# Fitting a helical minibinder to a cold-shock domain

The starting design was an 89-residue minibinder that laid its first and fourth helices across the strands of a bacterial cold-shock domain (CSD) protein.

Target sequence: MKGTVELFNEAKGFGFIKPDEGEKHLIVQRGNIIAPSHSLIEGQRVEFEIIQGEKGLEAVKVNIL

Starting design: SVDYNQLFMIADFIEDEFNDLDFSAEARRKIRKIIKKYEKAGNNEEELEEILDLLIDLYRDLVRYLKKKGSPDAAKVERILSILLSQKQ

Predicted structure:
Amino acid sequence: MKGTVELFNEAKGFGFIKPDEGEKHLIVQRGNIIAPSHSLIEGQRVEFEIIQGEKGLEAVKVNIL
Amino acid sequence: SVDYNQLFMIADFIEDEFNDLDFSAEARRKIRKIIKKYEKAGNNEEELEEILDLLIDLYRDLVRYLKKKGSPDAAKVERILSILLSQKQ
């Protein structure tokens, strides 16, 4: 699935992704970001899978496009 | 319905970010009071829905305020509002 990074807090190590399909924003945690920096920037296009995590629905295997 | 764990992550994000934003002391106090209400609500769906609505209303006002004064922080506050609104779906 594809989406856009809405916000990412570097100090907290998490942020929110707006998926292209569906209405709820997804939580993304640093440990689930594949990119070498393990970080995201607002507006980045990403590809990911959705799982039911401890903190609700989460984006995992997050790749920067 | 409102997911407690999702709202917790949003509230934690808000609490970390608002000190760096161009908010009045009154706005910060209102945010803190709403976060305290959330911490006491537990998994009560009706209370969580009310808290979400309070946050949405407050952030709508904050966006208008920041846009009126020309603050660059308006964009970030709008993105937080977008995340809050997504929880009503």
């Amino acid at each position: 699935m594809k989406g856009t990074v809405e916000l990412f807090n570097e100090a907290k190590g998490f942020g929110f992704i707006k998926p292209d399909e569906g209405e709820k924003h997804l939580i993304v945690q640093r440990g689930n970001i594949i990119a070498p920096s393990h970080s995201l920037i607002e507006g980045q296009r990403v590809e990911f899978e959705i799982i039911q995590g401890e903190k609700g629905l989460e984006a995992v295997k997050v790749n920067i496009l | 319905s409102v997911d407690y764990n999702q709202l917790f992550m949003i509230a934690d994000f808000i609490e970390d970010e608002f000190n760096d934003l161009d908010f009045s002391a009154e706005a910060r106090r209102k945010i803190r009071k709403i976060i305290k209400k959330y911490e006491k609500a537990g998994n009560n769906e009706e209370e969580l829905e009310e808290i979400l609505d309070l946050l949405i209303d407050l952030y709508r006002d904050l966006v208008r305020y920041l846009k009126k004064k020309g603050s660059p922080d308006a964009a970030k506050v709008e993105r937080i509002l977008s995340i809050l609104l997504s929880q009503k779906q």

Helix 1 set Met9, Ile10 and Phe13 against a hydrophobic target patch formed by Leu7, Phe14, Phe16 and Ile27. On helix 4, Ile83 met the same patch, while Arg79 formed a salt bridge with target Glu42. All structures and outcomes here are computed predictions, plausible but never measured.

## Round 1

The swaps were isoleucine 10 to leucine and lysine 30 to glutamate. Their predicted effect was affinity-reducing, and neither was kept. Binder Ile10 had rested on target Phe16, while Lys30 had no lasting contact. Isoleucine's branched shape may have mattered, but the variant gave no reliable binding geometry to inspect.

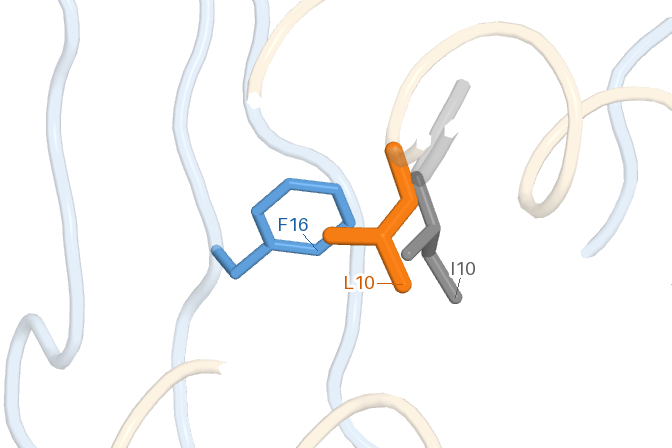
Isoleucine 10 to leucine near target Phe16, with the old side chain gray, the new one orange and target residues blue. Each close-up shows one of several predicted models, with close polar atoms joined by dashes; the text counts only contacts that most of the models share.

## Round 2

With aspartate 12 to glutamate and isoleucine 83 to valine, the modelled interface became stronger, and this became the working design. Binder residue 12 traded a salt bridge with target Lys12 for packing on Phe14. The smaller Val83 left target Glu6 but retained Leu7, Phe16 and His25.

Binder Ser86 lost its hydrogen bonds, while Lys76 gained a salt bridge to target Glu42 and Ile80 reached target Leu7, suggesting that helix 4 had resettled.

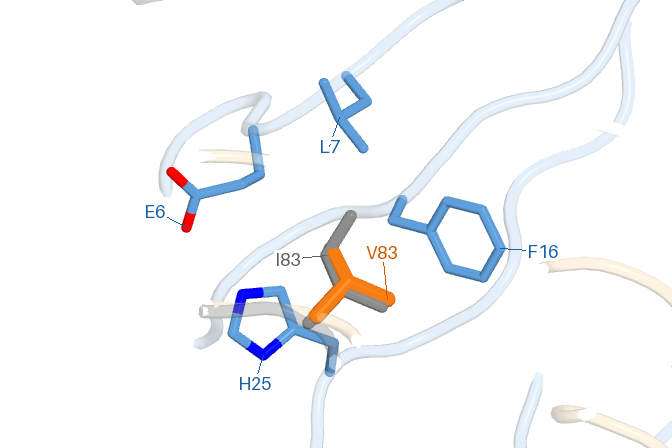
Isoleucine 83 to valine beside target Glu6, Leu7, Phe16 and His25.

## Round 3

Glutamate 17 to glutamine and arginine 79 to glutamate pushed predicted binding sharply downward and were discarded. Binder Glu17 had hydrogen-bonded to target Asn9, and Arg79 had paired with target Glu42. The variant could not be placed reliably, but an acid facing target Glu6 and Glu42 would probably be repelled.

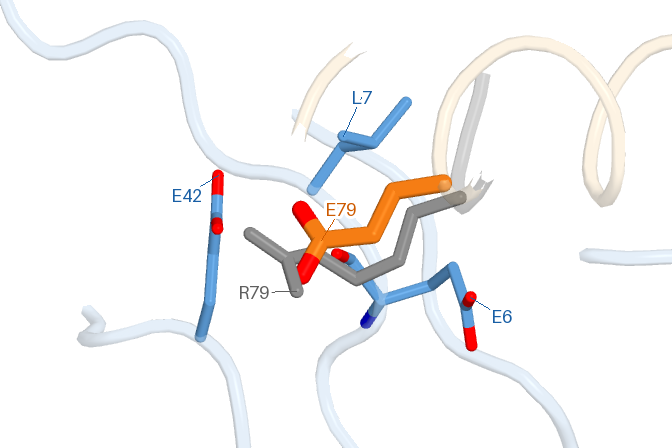
Arginine 79 to glutamate near target Glu6, Leu7 and Glu42.

## Round 4

Serine 1 to glutamine and arginine 79 to glutamine were predicted to be affinity-reducing and were dropped. Binder residue 1 only grazed target Lys24 in either form. Gln79 preserved the packing on target Glu6 and Leu7 and a hydrogen bond to the Glu6 backbone, but lost the Glu42 salt bridge, the likelier cause.

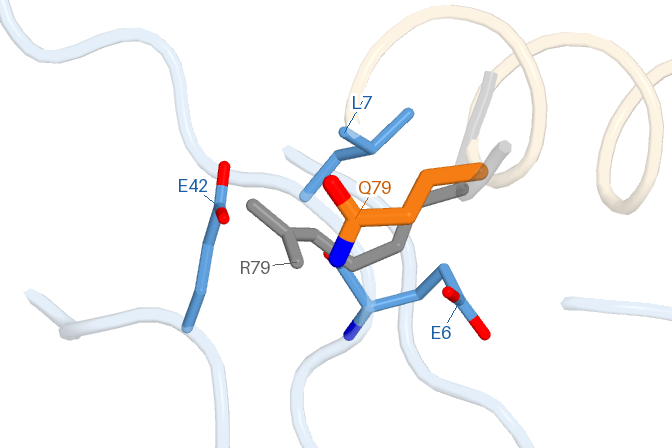
Arginine 79 to glutamine beside target Glu6, Leu7 and Glu42.

## Round 5

Under glutamate 17 to lysine and arginine 79 to asparagine, the predicted interface became much weaker, so the working design stood. No dependable arrangement emerged. Asparagine lacks the reach and charge that let binder Arg79 engage target Glu42, and Lys17 may also have disturbed the bond to target Asn9.

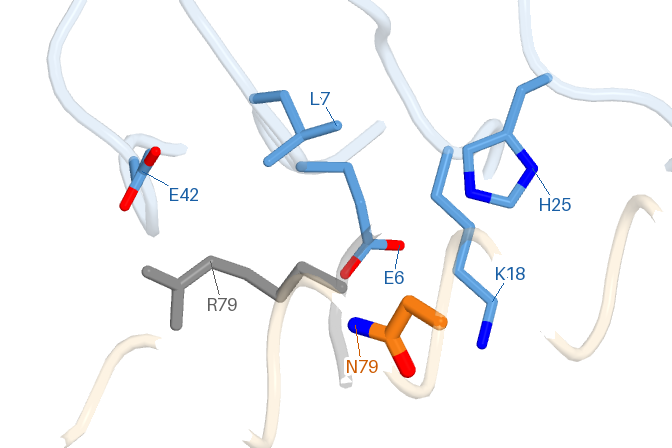
Arginine 79 to asparagine, overlaid on the earlier pose, near target Glu6, Leu7 and Glu42.

## Round 6

Phenylalanine 13 to leucine, aspartate 16 to glycine and valine 83 to glutamine drove computed binding far downward and were rejected. Binder Phe13 had spanned target Leu7, Phe8, Asn9, Phe14 and Phe16. With the variant's placement uncertain, the lost ring, a helix-loosening glycine and a polar group facing target Phe16 were all possible causes.

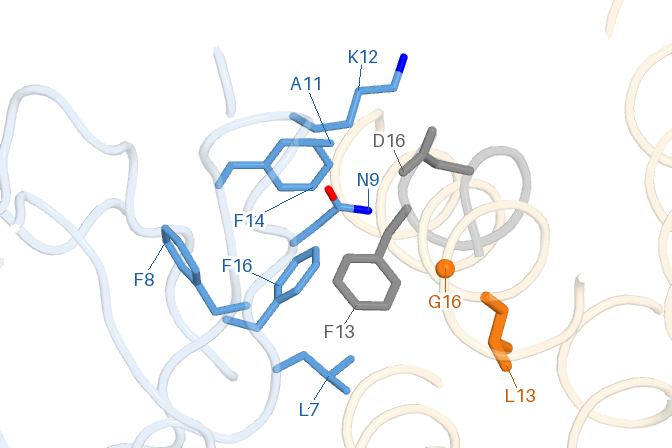
Phenylalanine 13 to leucine and aspartate 16 to glycine, overlaid on the earlier pose, near target Asn9, Lys12, Phe14 and Phe16.

## Round 7

Glutamine 6 to arginine and phenylalanine 13 to threonine were affinity-reducing in the model and were set aside. Binder Arg6 added a hydrogen bond to the target Leu57 backbone. Thr13, however, replaced the ring's broad packing with a hydrogen bond to target Asn9, and binder Asn5 and Glu17 lost their hydrogen bonds. The new bonds apparently could not compensate.

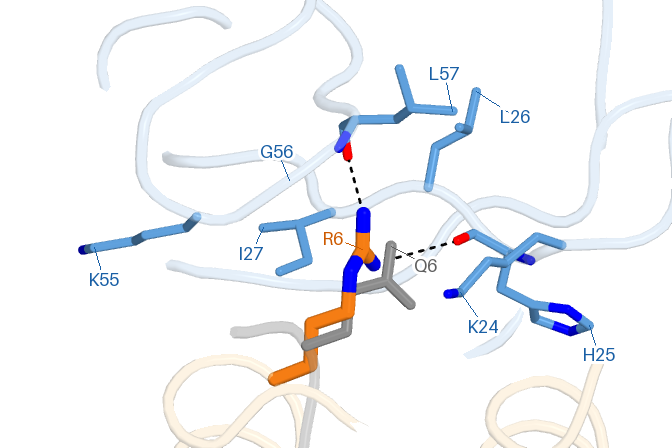
Glutamine 6 to arginine near target His25, Ile27 and Leu57.

## Round 8

With glutamate 12 to valine and valine 83 to tyrosine, the expected interface became far weaker, and neither swap survived. Binder Glu12 had lain against target Phe14, and Val83 against Leu7, Phe16 and His25. Tyrosine may have overfilled that site, although no trustworthy structure confirmed it.

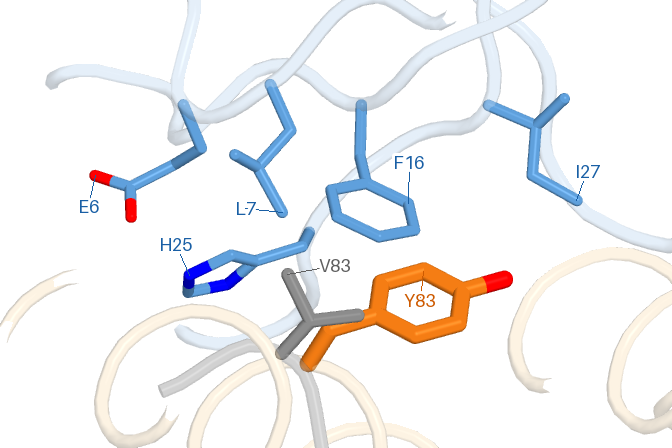
Valine 83 to tyrosine near target Leu7, Phe16 and His25.

## Round 9

Serine 82 to asparagine and glutamine 87 to leucine pushed predicted binding upward, and both entered the working design. Binder Ser82 had only brushed target Glu6 and His25, whereas the longer Asn82 hydrogen-bonded to Glu6. Residue 87 made no stable contact before or after. The new bond plausibly helped, even as binder Phe13 slipped off target Phe16.

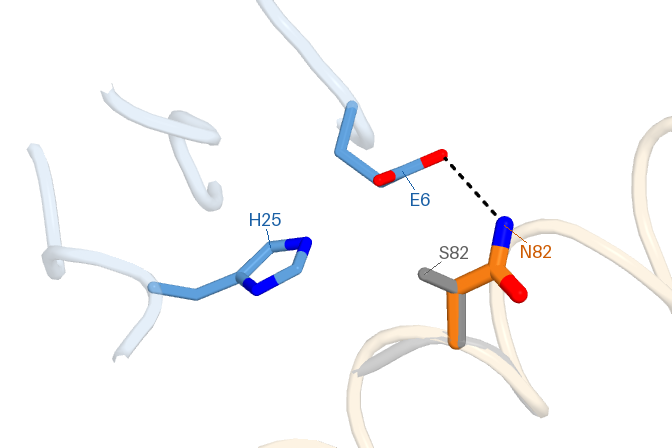
Serine 82 to asparagine beside target Glu6 and His25.

## Round 10

Asparagine 82 to arginine and valine 83 to phenylalanine were predicted to be strongly affinity-reducing and were not adopted. The swaps removed the amide that bonded to target Glu6 and again aimed a ring at the site beside target His25. Crowding was a reasonable inference, though the variant's position remained unresolved.

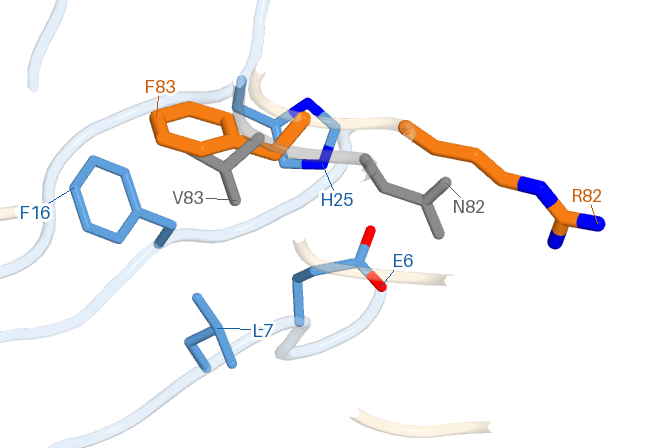
Asparagine 82 to arginine and valine 83 to phenylalanine, overlaid on the earlier pose, near target Glu6, Leu7, Phe16 and His25.

## Round 11

Under methionine 9 to glutamate and aspartate 16 to glutamine, the modelled interface became much weaker, leaving the working design unchanged. Binder Gln16 kept aspartate's hydrogen bond to target Asn9 and its packing on Lys12. Glu9 gained a salt bridge with target Lys55 but lost Phe14. Holding a charge against target Phe16 and Ile27 probably cost more than the bridge returned.

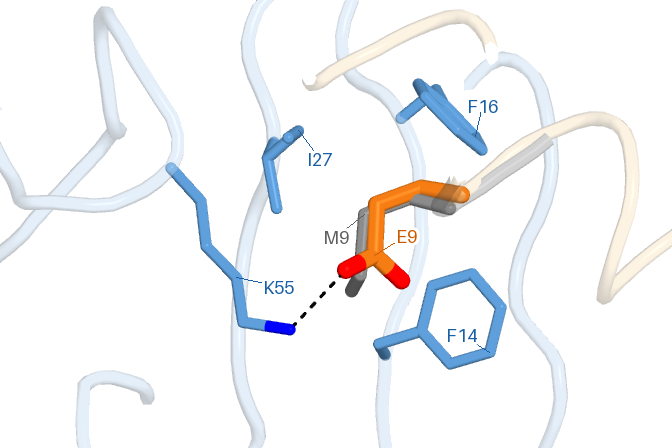
Methionine 9 to glutamate among target Phe14, Phe16, Ile27 and Lys55.

## Round 12

Asparagine 5 to glycine and isoleucine 80 to valine left predicted binding about level and were not retained. Binder Gly5 gave up a hydrogen bond to the target Glu54 backbone, but Gln6 gained a backbone bond with target Lys55, perhaps an even exchange. Val80 still rested on target Leu7.

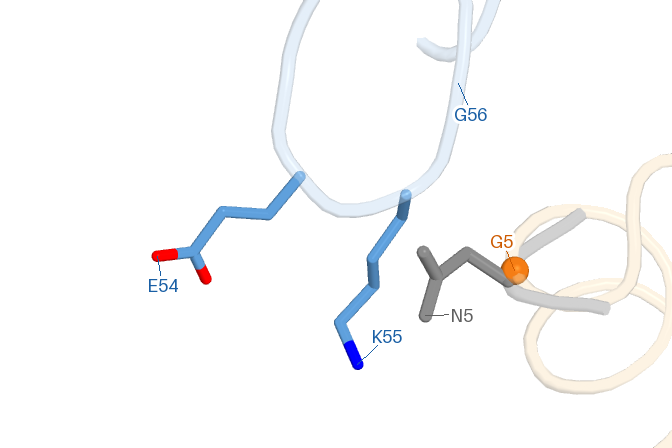
Asparagine 5 to glycine beside target Glu54, Lys55 and Gly56.

## Round 13

Aspartate 3 to serine and isoleucine 80 to valine were computed to be affinity-reducing and were declined. Binder residue 3 lost only a glancing contact with target Gly56, and Val80 again packed on target Leu7. The contacts did not explain the decline.

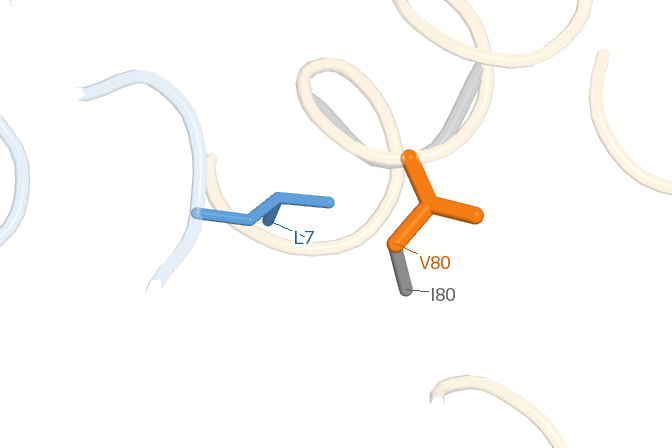
Isoleucine 80 to valine beside target Leu7.

## Round 14

With aspartate 16 to alanine and isoleucine 51 to valine, the predicted interface became stronger, and both were carried forward. Binder Ala16 lost the hydrogen bond to target Asn9 but stayed against Lys12, while Phe13 regained target Phe16. Residue 51 lay outside the interface. Alanine favors helices and may have steadied this packing.

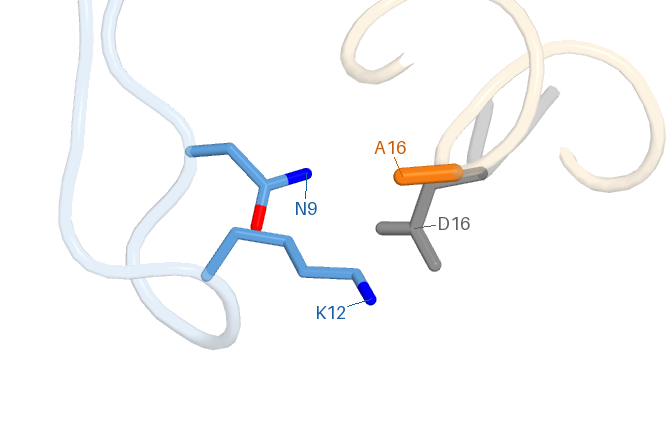
Aspartate 16 to alanine beside target Asn9 and Lys12.

## Round 15

Asparagine 5 to glycine and phenylalanine 8 to glycine moved expected binding upward and joined the working design. As in round 12, binder residue 5 released target Glu54, and Gln6 formed a backbone bond with target Lys55. Residue 8 had no persistent contact in either form. Less bulk may have eased the approach to this target loop, although Gly5 had brought no gain with its earlier partner.

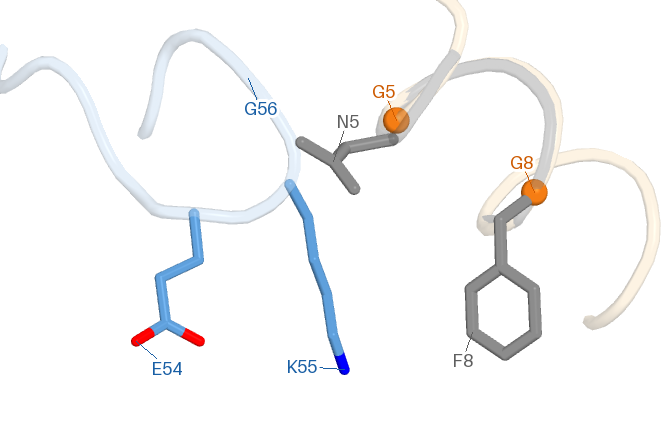
Asparagine 5 to glycine and phenylalanine 8 to glycine near target Glu54, Lys55 and Gly56.

## Round 16

Aspartate 3 to serine, aspartate 22 to arginine and arginine 32 to alanine were together predicted to be affinity-enhancing, and all were kept. None of the new side chains held a target contact. Binder Lys76 gained packing on target Leu7, while Gln6 lost its contacts with target His25, Ile27 and Lys55. These shifts offered no clear explanation.

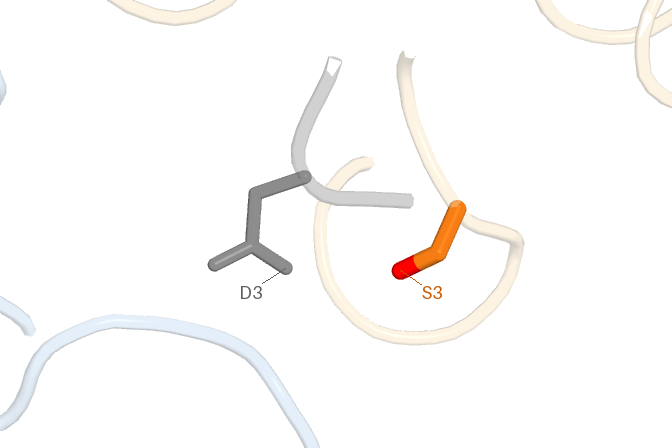
Aspartate 3 to serine, with the old binder overlaid on the new pose and no target residue close enough to draw.

## Round 17

Under aspartate 20 to alanine and leucine 62 to lysine, the computed interface became weaker, so the working design stayed. Neither binder position engaged the target before or after. The cause may have been indirect, such as poorer packing among the binder's own helices.

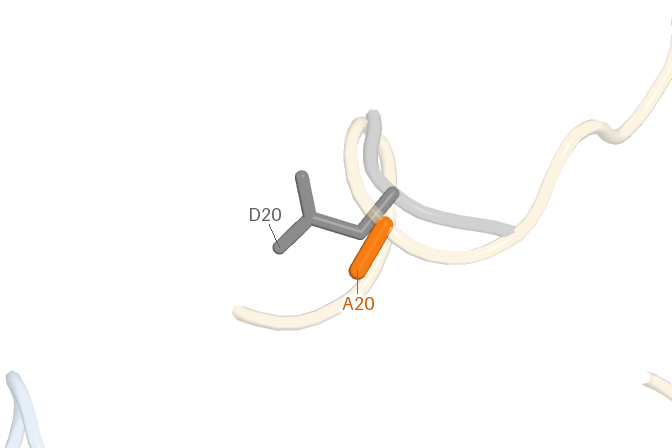
Aspartate 20 to alanine, with no target residue close enough to draw.

## What the predictions favor

The best design was the one from round 16, which had a confidently modelled interface and far better predicted binding than the start.

Final design: SVSYGQLGMIAEFIEAEFNDLRFSAEARRKIAKIIKKYEKAGNNEEELEEVLDLLIDLYRDLVRYLKKKGSPDAAKVERILNVLLSLKQ

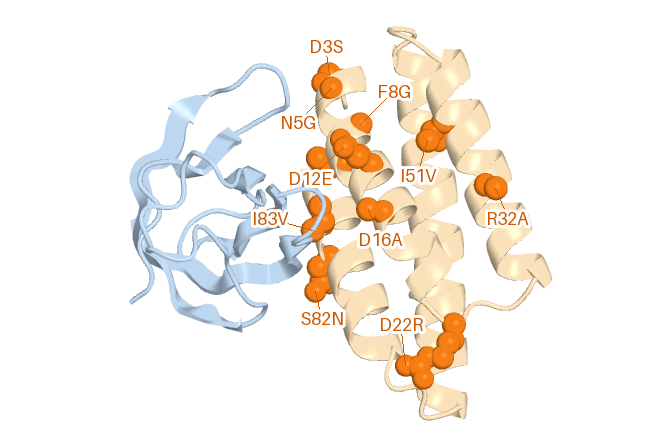
The final complex, with the target pale blue, the binder pale orange and side chains that differ from the start as orange spheres.

Because swaps always came in groups, preferences at single positions remain inferences. The predictions favored hydrophobic cover for target Leu7, Phe14, Phe16 and Ile27: methionine at binder position 9, isoleucine at 10 and 80, an aromatic ring at 13 and a compact valine at 83.

Around this core, they favored binder Arg79 and Lys76 opposite target Glu42, an amide at 82 for target Glu6, and Glu17 for target Asn9. Glutamate at binder position 12 and small residues at 5, 8 and 16 also accompanied gains.

The changes to avoid were a charge at binder position 9, loss of the ring at 13, a neutral or acidic residue at 79, and a bulky or polar side chain at 83.